User: What surface does this antibody Fv cover on its target, a CHY-type domain-containing protein from Lactobacillales?

Target: MQEAREIRGLDLDREGRCRHYHLPVDVLALYCATCQAYYACYQCHAALADHDFTLIQKDQKGALLCGVCRTSFDQETYRALGHCPRCQAAFNPACQRHAGLYFASEKEKNHNGGVRFNER

Starting design: VH: QVQLQQSGPRLVRPSQTLSLTCAISGDSIKSRLTFWSWIRQSPSRGLEWLGRTNYDDKWDNDYAVSVKSRITVNPDTSRNQFTLQLNSVTPEDTALYYCARIRFIISGGPTEYFDYWGQGTLVTVSS VL: QSALTQPASVSGSPGQSITISCTGTSSDIEYMNSFNWYQQHPDKAPKVLLYEVSKRASGVSSRFSGSKSGNTASLTISGLQAEDQADYHCSSEGLDEPIVFGGGTKLTVL

Folding the sequences together gives this model.
Amino acid sequence: MQEAREIRGLDLDREGRCRHYHLPVDVLALYCATCQAYYACYQCHAALADHDFTLIQKDQKGALLCGVCRTSFDQETYRALGHCPRCQAAFNPACQRHAGLYFASEKEKNHNGGVRFNER
Amino acid sequence: QVQLQQSGPRLVRPSQTLSLTCAISGDSIKSRLTFWSWIRQSPSRGLEWLGRTNYDDKWDNDYAVSVKSRITVNPDTSRNQFTLQLNSVTPEDTALYYCARIRFIISGGPTEYFDYWGQGTLVTVSS
Amino acid sequence: QSALTQPASVSGSPGQSITISCTGTSSDIEYMNSFNWYQQHPDKAPKVLLYEVSKRASGVSSRFSGSKSGNTASLTISGLQAEDQADYHCSSEGLDEPIVFGGGTKLTVL
């Protein structure tokens, strides 16, 4: 039996949908290594944390969490499937379109406090 | 200052390939969080997004459903430009074609809006 | 065709306020949170006014404001001026495509 992992966010339901993203498919959470916690979305992290979201490095394991079954998995699995590898829950395809906001490129290095988003 | 300069033929015959080029100055085609798009505009359909390319450790493309079978957007890193190829054109492809840049801005969530546009190229598809 | 519906035209007098609507007509637009607005003067490329429903792009007057209710976004122009006469386009992220435009609205200032 796998223990449930906590998801942080605003106005969360049981499957990790938040105030900002509440479609049936908005059940994917993202790990911030600085917080050592999963967040329902980028905006939830911005509201609750005192630092910019720390980009997920290519070799980081377990950086994605399915809100439906609470299974963690890697970005390689996520990019290949677009759904939970265990319970098959579909994820919002818009999340993959926004991947550059959450996942580091091979040329990026992790900075103190992450990437400044609103200066681009 | 970012500028997008378009070039390409203004008259294309039916069944041929429409080919346009967008040259970028003041920015890099490989810039992070940046998407390079083609959009067209006609009186009957208004603005219509056609497709885009972006670099995220590799080149990714995304195309509008209506043209997906006929469109290619090609980046050219050495010339800092990208091209539109639209195959098998018909008179319904007659339009004002723009290239445009999207830069992600995250102030309350990811959004995509076009902040810089080319000058526009009116392409007529006619015999 | 377009999953976003705008009125074809609107008009107003200098000093008045006008509102232009943009309504999602398909189920995939119903849940969209990222409506943008562009202004286009004759013979010019569009220029962004608002993004994320209500946020003004750099240099855009506070006379332009935006809101959303359900799947309908609204652009309001207060203190209407002659230079506001232009075409106005909404856009949104779609489920199957990253960008969907409305049909456009011609604003005439009388």

Expert: The modelled site spans short helices and neighboring loops, mixing aromatic, aliphatic and charged side chains. Every structure and effect on binding here comes from computation, not experiment. Numbering is sequential along each chain, and each variant faces the incumbent, the best design so far.

User: Is the VH R32Y variant a poorer binder than the start?

Expert: Yes, it is predicted to be poorer. This CDR-H1 swap trades a positive charge for an aromatic ring, but neither design docks reliably, so contacts cannot explain the drop.

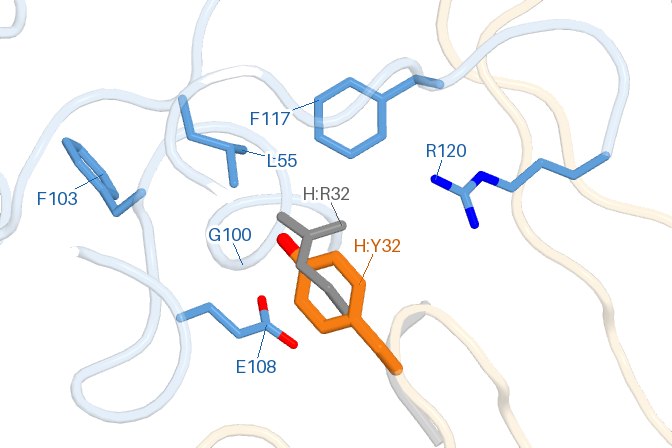
VH R32Y near target Gly100, Phe103 and Glu108, with the old side chain gray, the new orange and target residues blue. Throughout, dashed lines are the polar contacts of just the one model drawn; some don't hold up in repeat predictions, and the text doesn't count them.

User: Good or bad for binding: VH R32M?

Expert: Bad, by prediction, and the placement remains uncertain. Flexible methionine and aromatic tyrosine both fall short, suggesting that arginine's charge or hydrogen bonding matters.

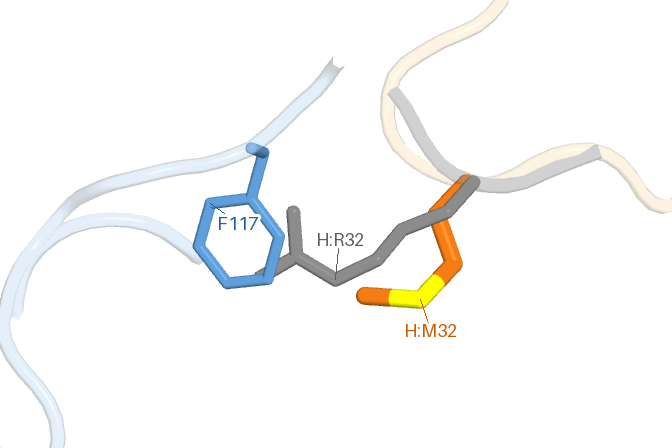
VH R32M near target Phe117, with the old binder laid onto the new pose.

User: I only have budget for improvements. Does VH D57Y qualify?

Expert: It doesn't; predicted binding goes down. CDR-H2 exchanges a small acid for a bulky ring, with no dependable pose to show why that hurts.

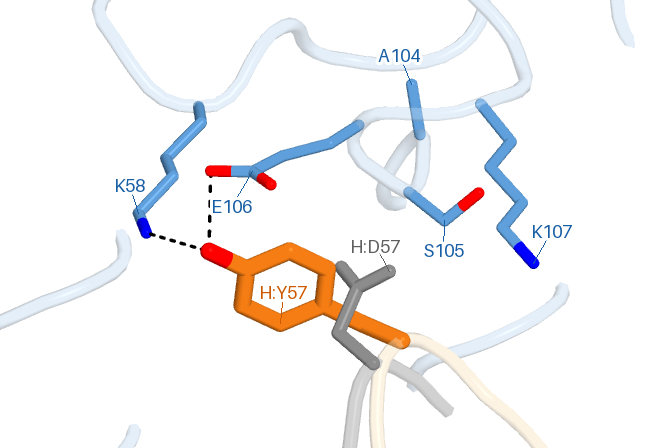
VH D57Y near target Lys58, Ser105 and Glu106.

User: Does the VH I106R variant lose affinity?

Expert: No, it gains predicted affinity and becomes the incumbent. The complex now has a well-defined pose. This CDR-H3 arginine forms a salt bridge with target Glu108, hydrogen-bonds to the backbone of target Gly100 and rests against target Leu55 and Leu101, while its own backbone bonds to target Tyr42. It probably suits the site by pairing a greasy stem with a charged tip that isoleucine lacks.

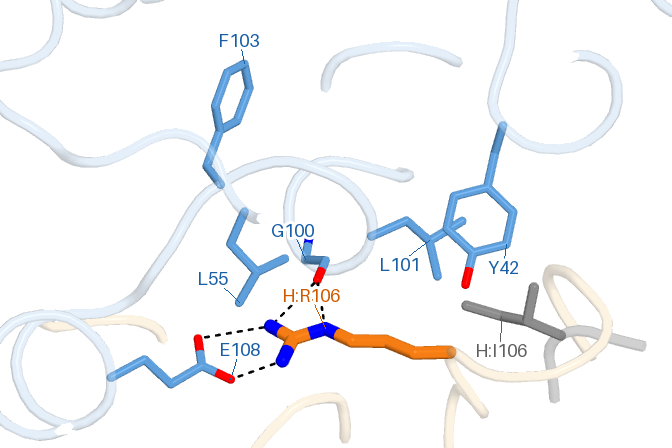
VH I106R among target Tyr42, Leu55, Gly100, Leu101 and Glu108, with the old binder laid onto the new pose.

User: Classify binding after VH L33I as increased, decreased or unchanged.

Expert: Decreased, in the model. The CDR-H1 leucine lies against target Gly100, and with isoleucine the docking becomes uncertain. Branching closer to the backbone may fit poorly there.

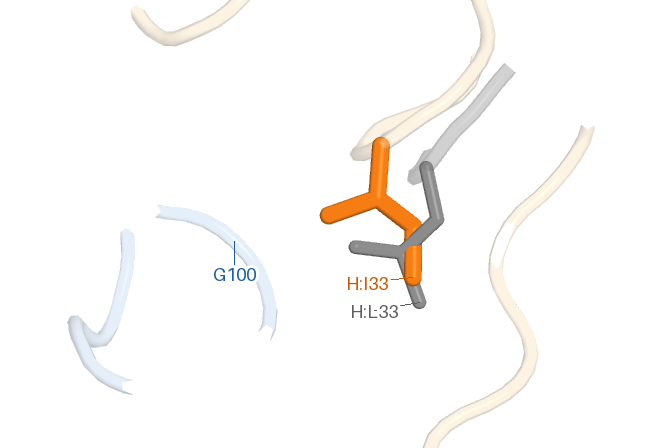
VH L33I beside target Gly100.

User: Does VL D28S bind less or more avidly than the incumbent?

Expert: About equally, as computed, so the incumbent stays. Neither residue at this CDR-L1 position keeps steady contact with the target.

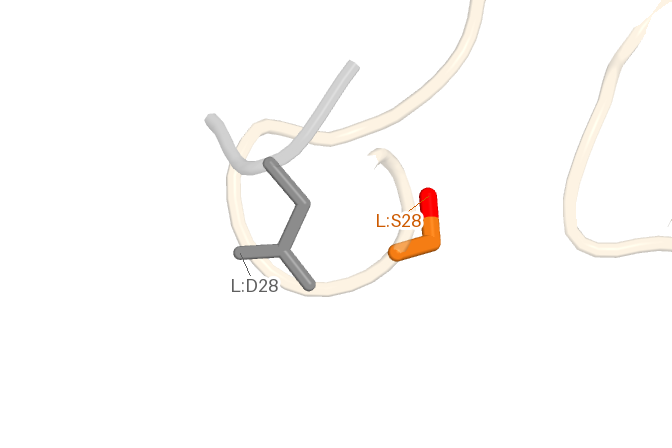
VL D28S, with the old binder laid onto the new pose and no target residue close enough to draw.

User: Is VH R106Y a poorer binder than the incumbent?

Expert: Yes, a poorer one in the prediction, with no reliable pose. Tyrosine offers packing surface but cannot reproduce the salt bridge to target Glu108, which may be why it falls short, as isoleucine does.

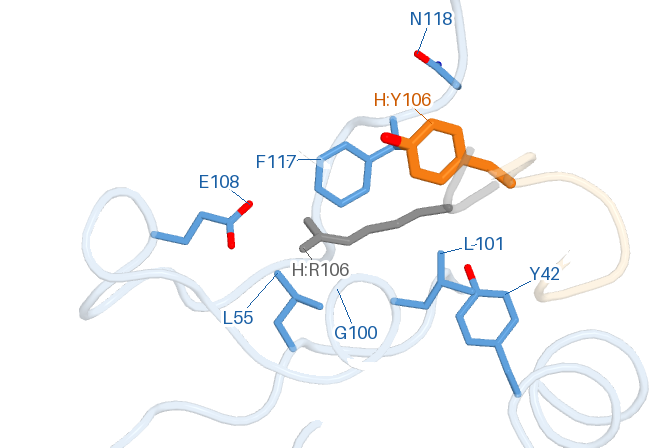
VH R106Y near target Tyr42, Leu55 and Glu108.

User: Good or bad for binding: VH S31I?

Expert: Neither, by prediction. The CDR-H1 serine has no lasting partner, whereas isoleucine leans on target Arg120, and VH Arg32 gains a hydrogen bond to the backbone of target Phe103. These additions bring no clear benefit, and the swap is not kept.

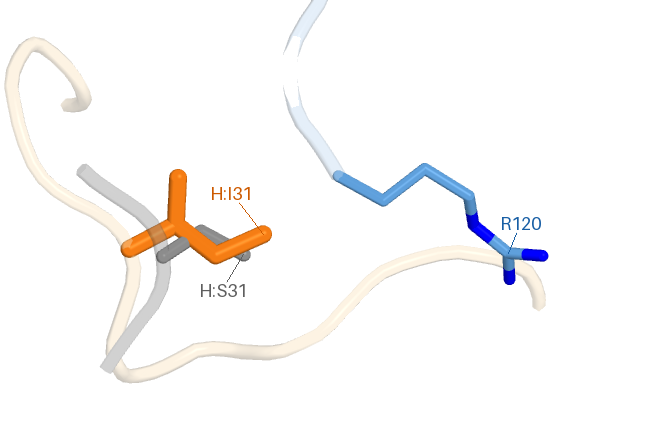
VH S31I beside target Arg120.

User: Does VH R52S qualify for my budget?

Expert: It doesn't; computed binding is flat. Serine removes a CDR-H2 positive charge close to target Arg97 but makes no stable contact itself. That apparent repulsion seems to cost little.

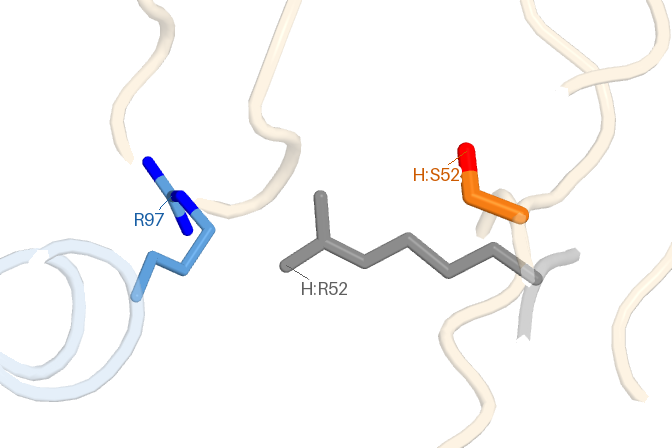
VH R52S near target Arg97.

User: Does the VH G108E variant lose affinity?

Expert: No, predicted affinity rises greatly, and the swap joins VH I106R in the incumbent. The CDR-H3 glycine has no steady contact, and glutamate only grazes target Tyr42 and Gln43. Elsewhere, VH Arg32 gains a hydrogen bond to the backbone of target Gly100, VH Leu33 meets target Leu101, and VH Arg106 trades packing against target Leu101 for target Asp52. Glutamate's own contacts hardly explain the gain; replacing a flexible glycine may steady the loop.

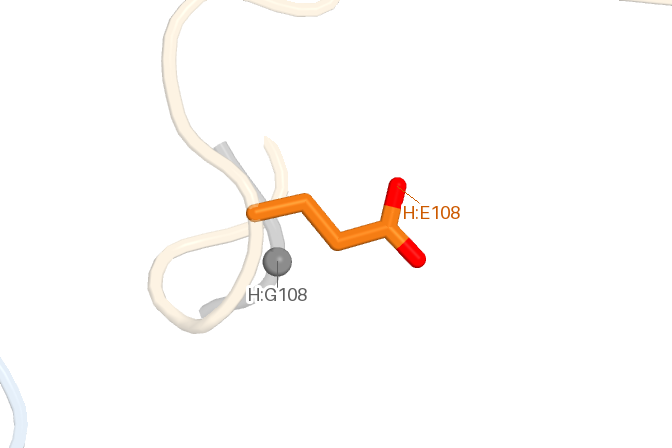
VH G108E, with no target residue close enough to draw.

User: How would you classify binding after VH R106D?

Expert: Sharply decreased, in the model. Arginine engages target Tyr42, Asp52, Leu55 and Gly100, while aspartate leaves the docking unresolved. A short acid probably cannot span that space and may be repelled by target Asp52 and Glu108.

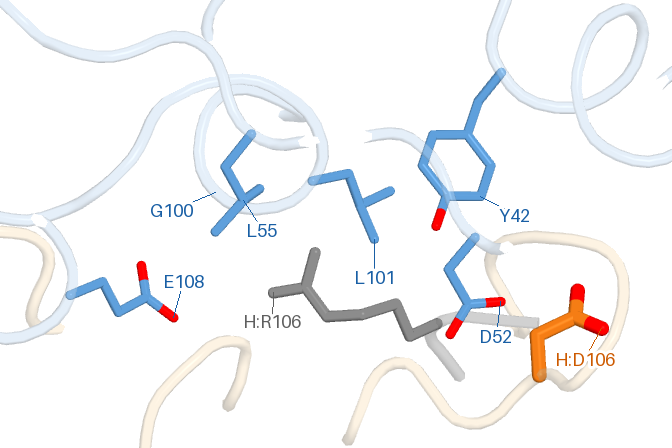
VH R106D laid onto the earlier pose, near target Tyr42, Asp52, Leu55 and Glu108.

User: Does VH G109K bind less or more avidly than the incumbent?

Expert: Far less avidly, as computed. This CDR-H3 glycine brushes target Tyr42 and Leu101; lysine instead presses against target Gln43, and the binder shifts. Despite some new contacts, VH Leu33 and Phe104 both leave target Leu101, and VH Arg32 loses its bond to target Gly100. The original pose may lack room for a long side chain here.

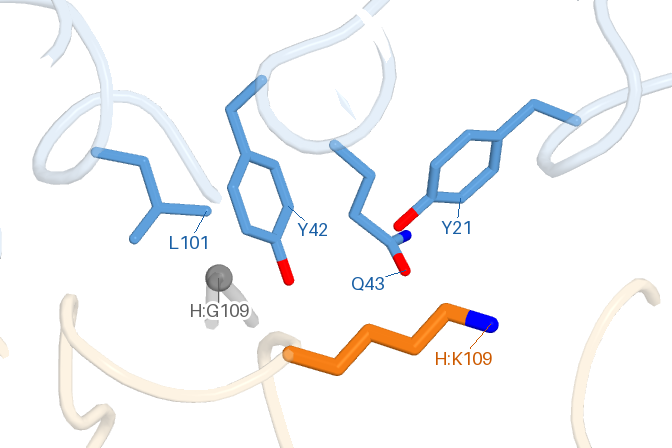
VH G109K near target Tyr21, Tyr42, Gln43 and Leu101.

User: Is VH F104L a poorer binder than the incumbent?

Expert: Yes, it is expected to be poorer. Both CDR-H3 side chains sit against target His98 and Leu101. With leucine, however, VH Glu112 replaces VL Glu93 in hydrogen-bonding to target His98, and VH Arg106 leaves target Asp52. The broader ring may support the surrounding arrangement better.

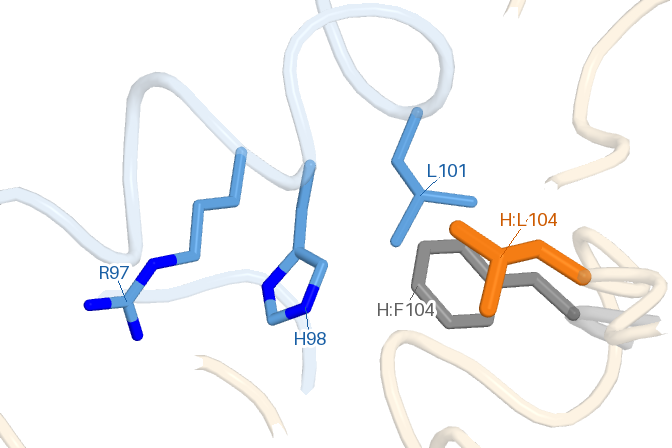
VH F104L beside target Arg97, His98 and Leu101.

User: Good or bad for binding: VL E93F?

Expert: Very bad, by prediction. The CDR-L3 glutamate makes a salt bridge with target Arg97 and a hydrogen bond to target His98, whereas phenylalanine merely skims that arginine. The binder moves and VH Glu112 takes up both interactions, apparently without compensating for the loss.

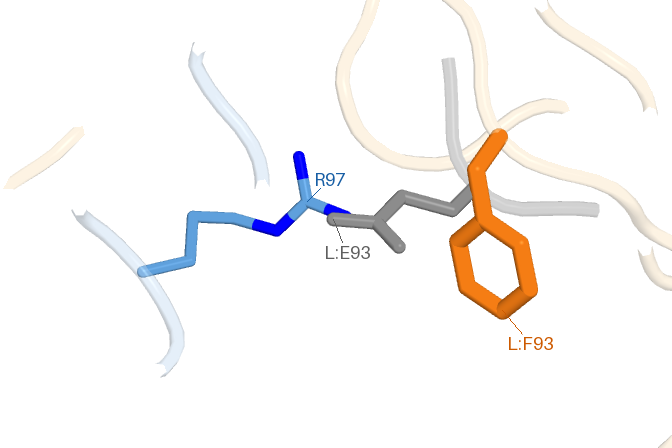
VL E93F near target Arg97, with the old binder laid onto the new pose.

User: Does VL E30A earn a place in my budget?

Expert: It does; predicted binding goes up, making this the incumbent. The CDR-L1 glutamate has no consistent partner, while alanine's backbone hydrogen-bonds to target Asn92. VL Tyr31 also meets target His98, and VH Asp56 forms a salt bridge with target Arg79, although VH Arg103 nears the like-charged target Arg120 and VH Arg106 leaves target Asp52. A small, neutral residue may let the loop settle closer.

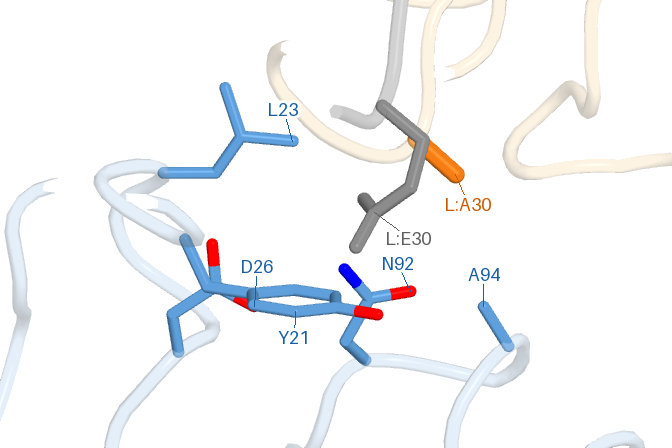
VL E30A near target Tyr21, Asp26 and Asn92.

User: Does the VL Y31H variant lose affinity?

Expert: No, modelled affinity is about preserved, and the incumbent stays. Histidine keeps this CDR-L1 position against target Tyr21 but not target His98, and VL Met32 loses its contacts with target His20. VH Arg103 also parts from target Arg120, perhaps offsetting those losses.

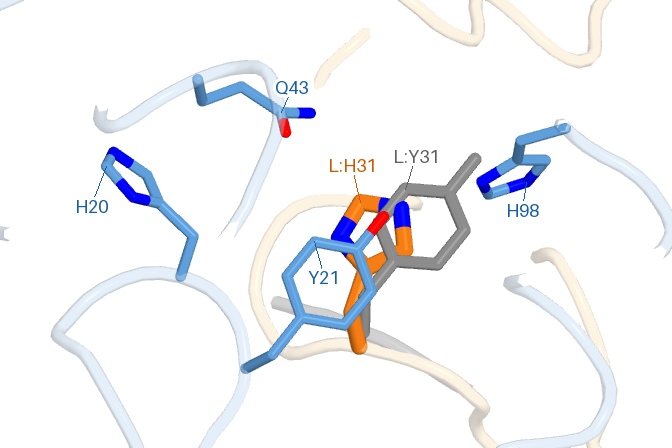
VL Y31H near target His20, Tyr21 and His98.

User: Which design ranks highest, and what does this target want?

Expert: The best carries VH I106R+G108E and VL E30A, and is predicted to bind far better than the start.

Final design: VH: QVQLQQSGPRLVRPSQTLSLTCAISGDSIKSRLTFWSWIRQSPSRGLEWLGRTNYDDKWDNDYAVSVKSRITVNPDTSRNQFTLQLNSVTPEDTALYYCARIRFIRSEGPTEYFDYWGQGTLVTVSS VL: QSALTQPASVSGSPGQSITISCTGTSSDIAYMNSFNWYQQHPDKAPKVLLYEVSKRASGVSSRFSGSKSGNTASLTISGLQAEDQADYHCSSEGLDEPIVFGGGTKLTVL

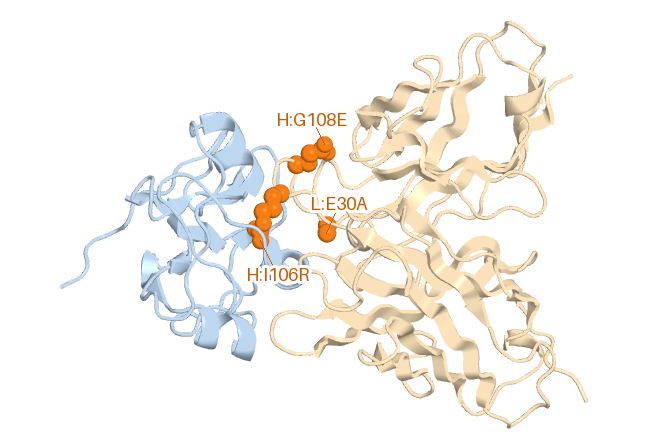
The final complex, with the target pale blue, the binder pale orange and side chains that differ from the start as orange spheres.

The predictions favor matched charges around a packed center. Arginines at VH 32 and 106 both pair with target Glu108 and bond to the target backbone in the final model. Acids suit VH 57 and VL 93, facing target Lys58 and Arg97 respectively. Phenylalanine at VH 104 and leucine at VH 33 together cover target His98, Gly100 and Leu101.

They also favor glutamate over glycine at VH 108, glycine over lysine at VH 109 and alanine over glutamate at VL 30, possibly through loop shape. VH 31, VH 52, VL 28 and VL 31 each tolerate the one swap tried. The predictions argue against removing or reversing the paired charges, adding bulk at VH 109, or assuming that similar hydrophobic residues are interchangeable at VH 33 and 104.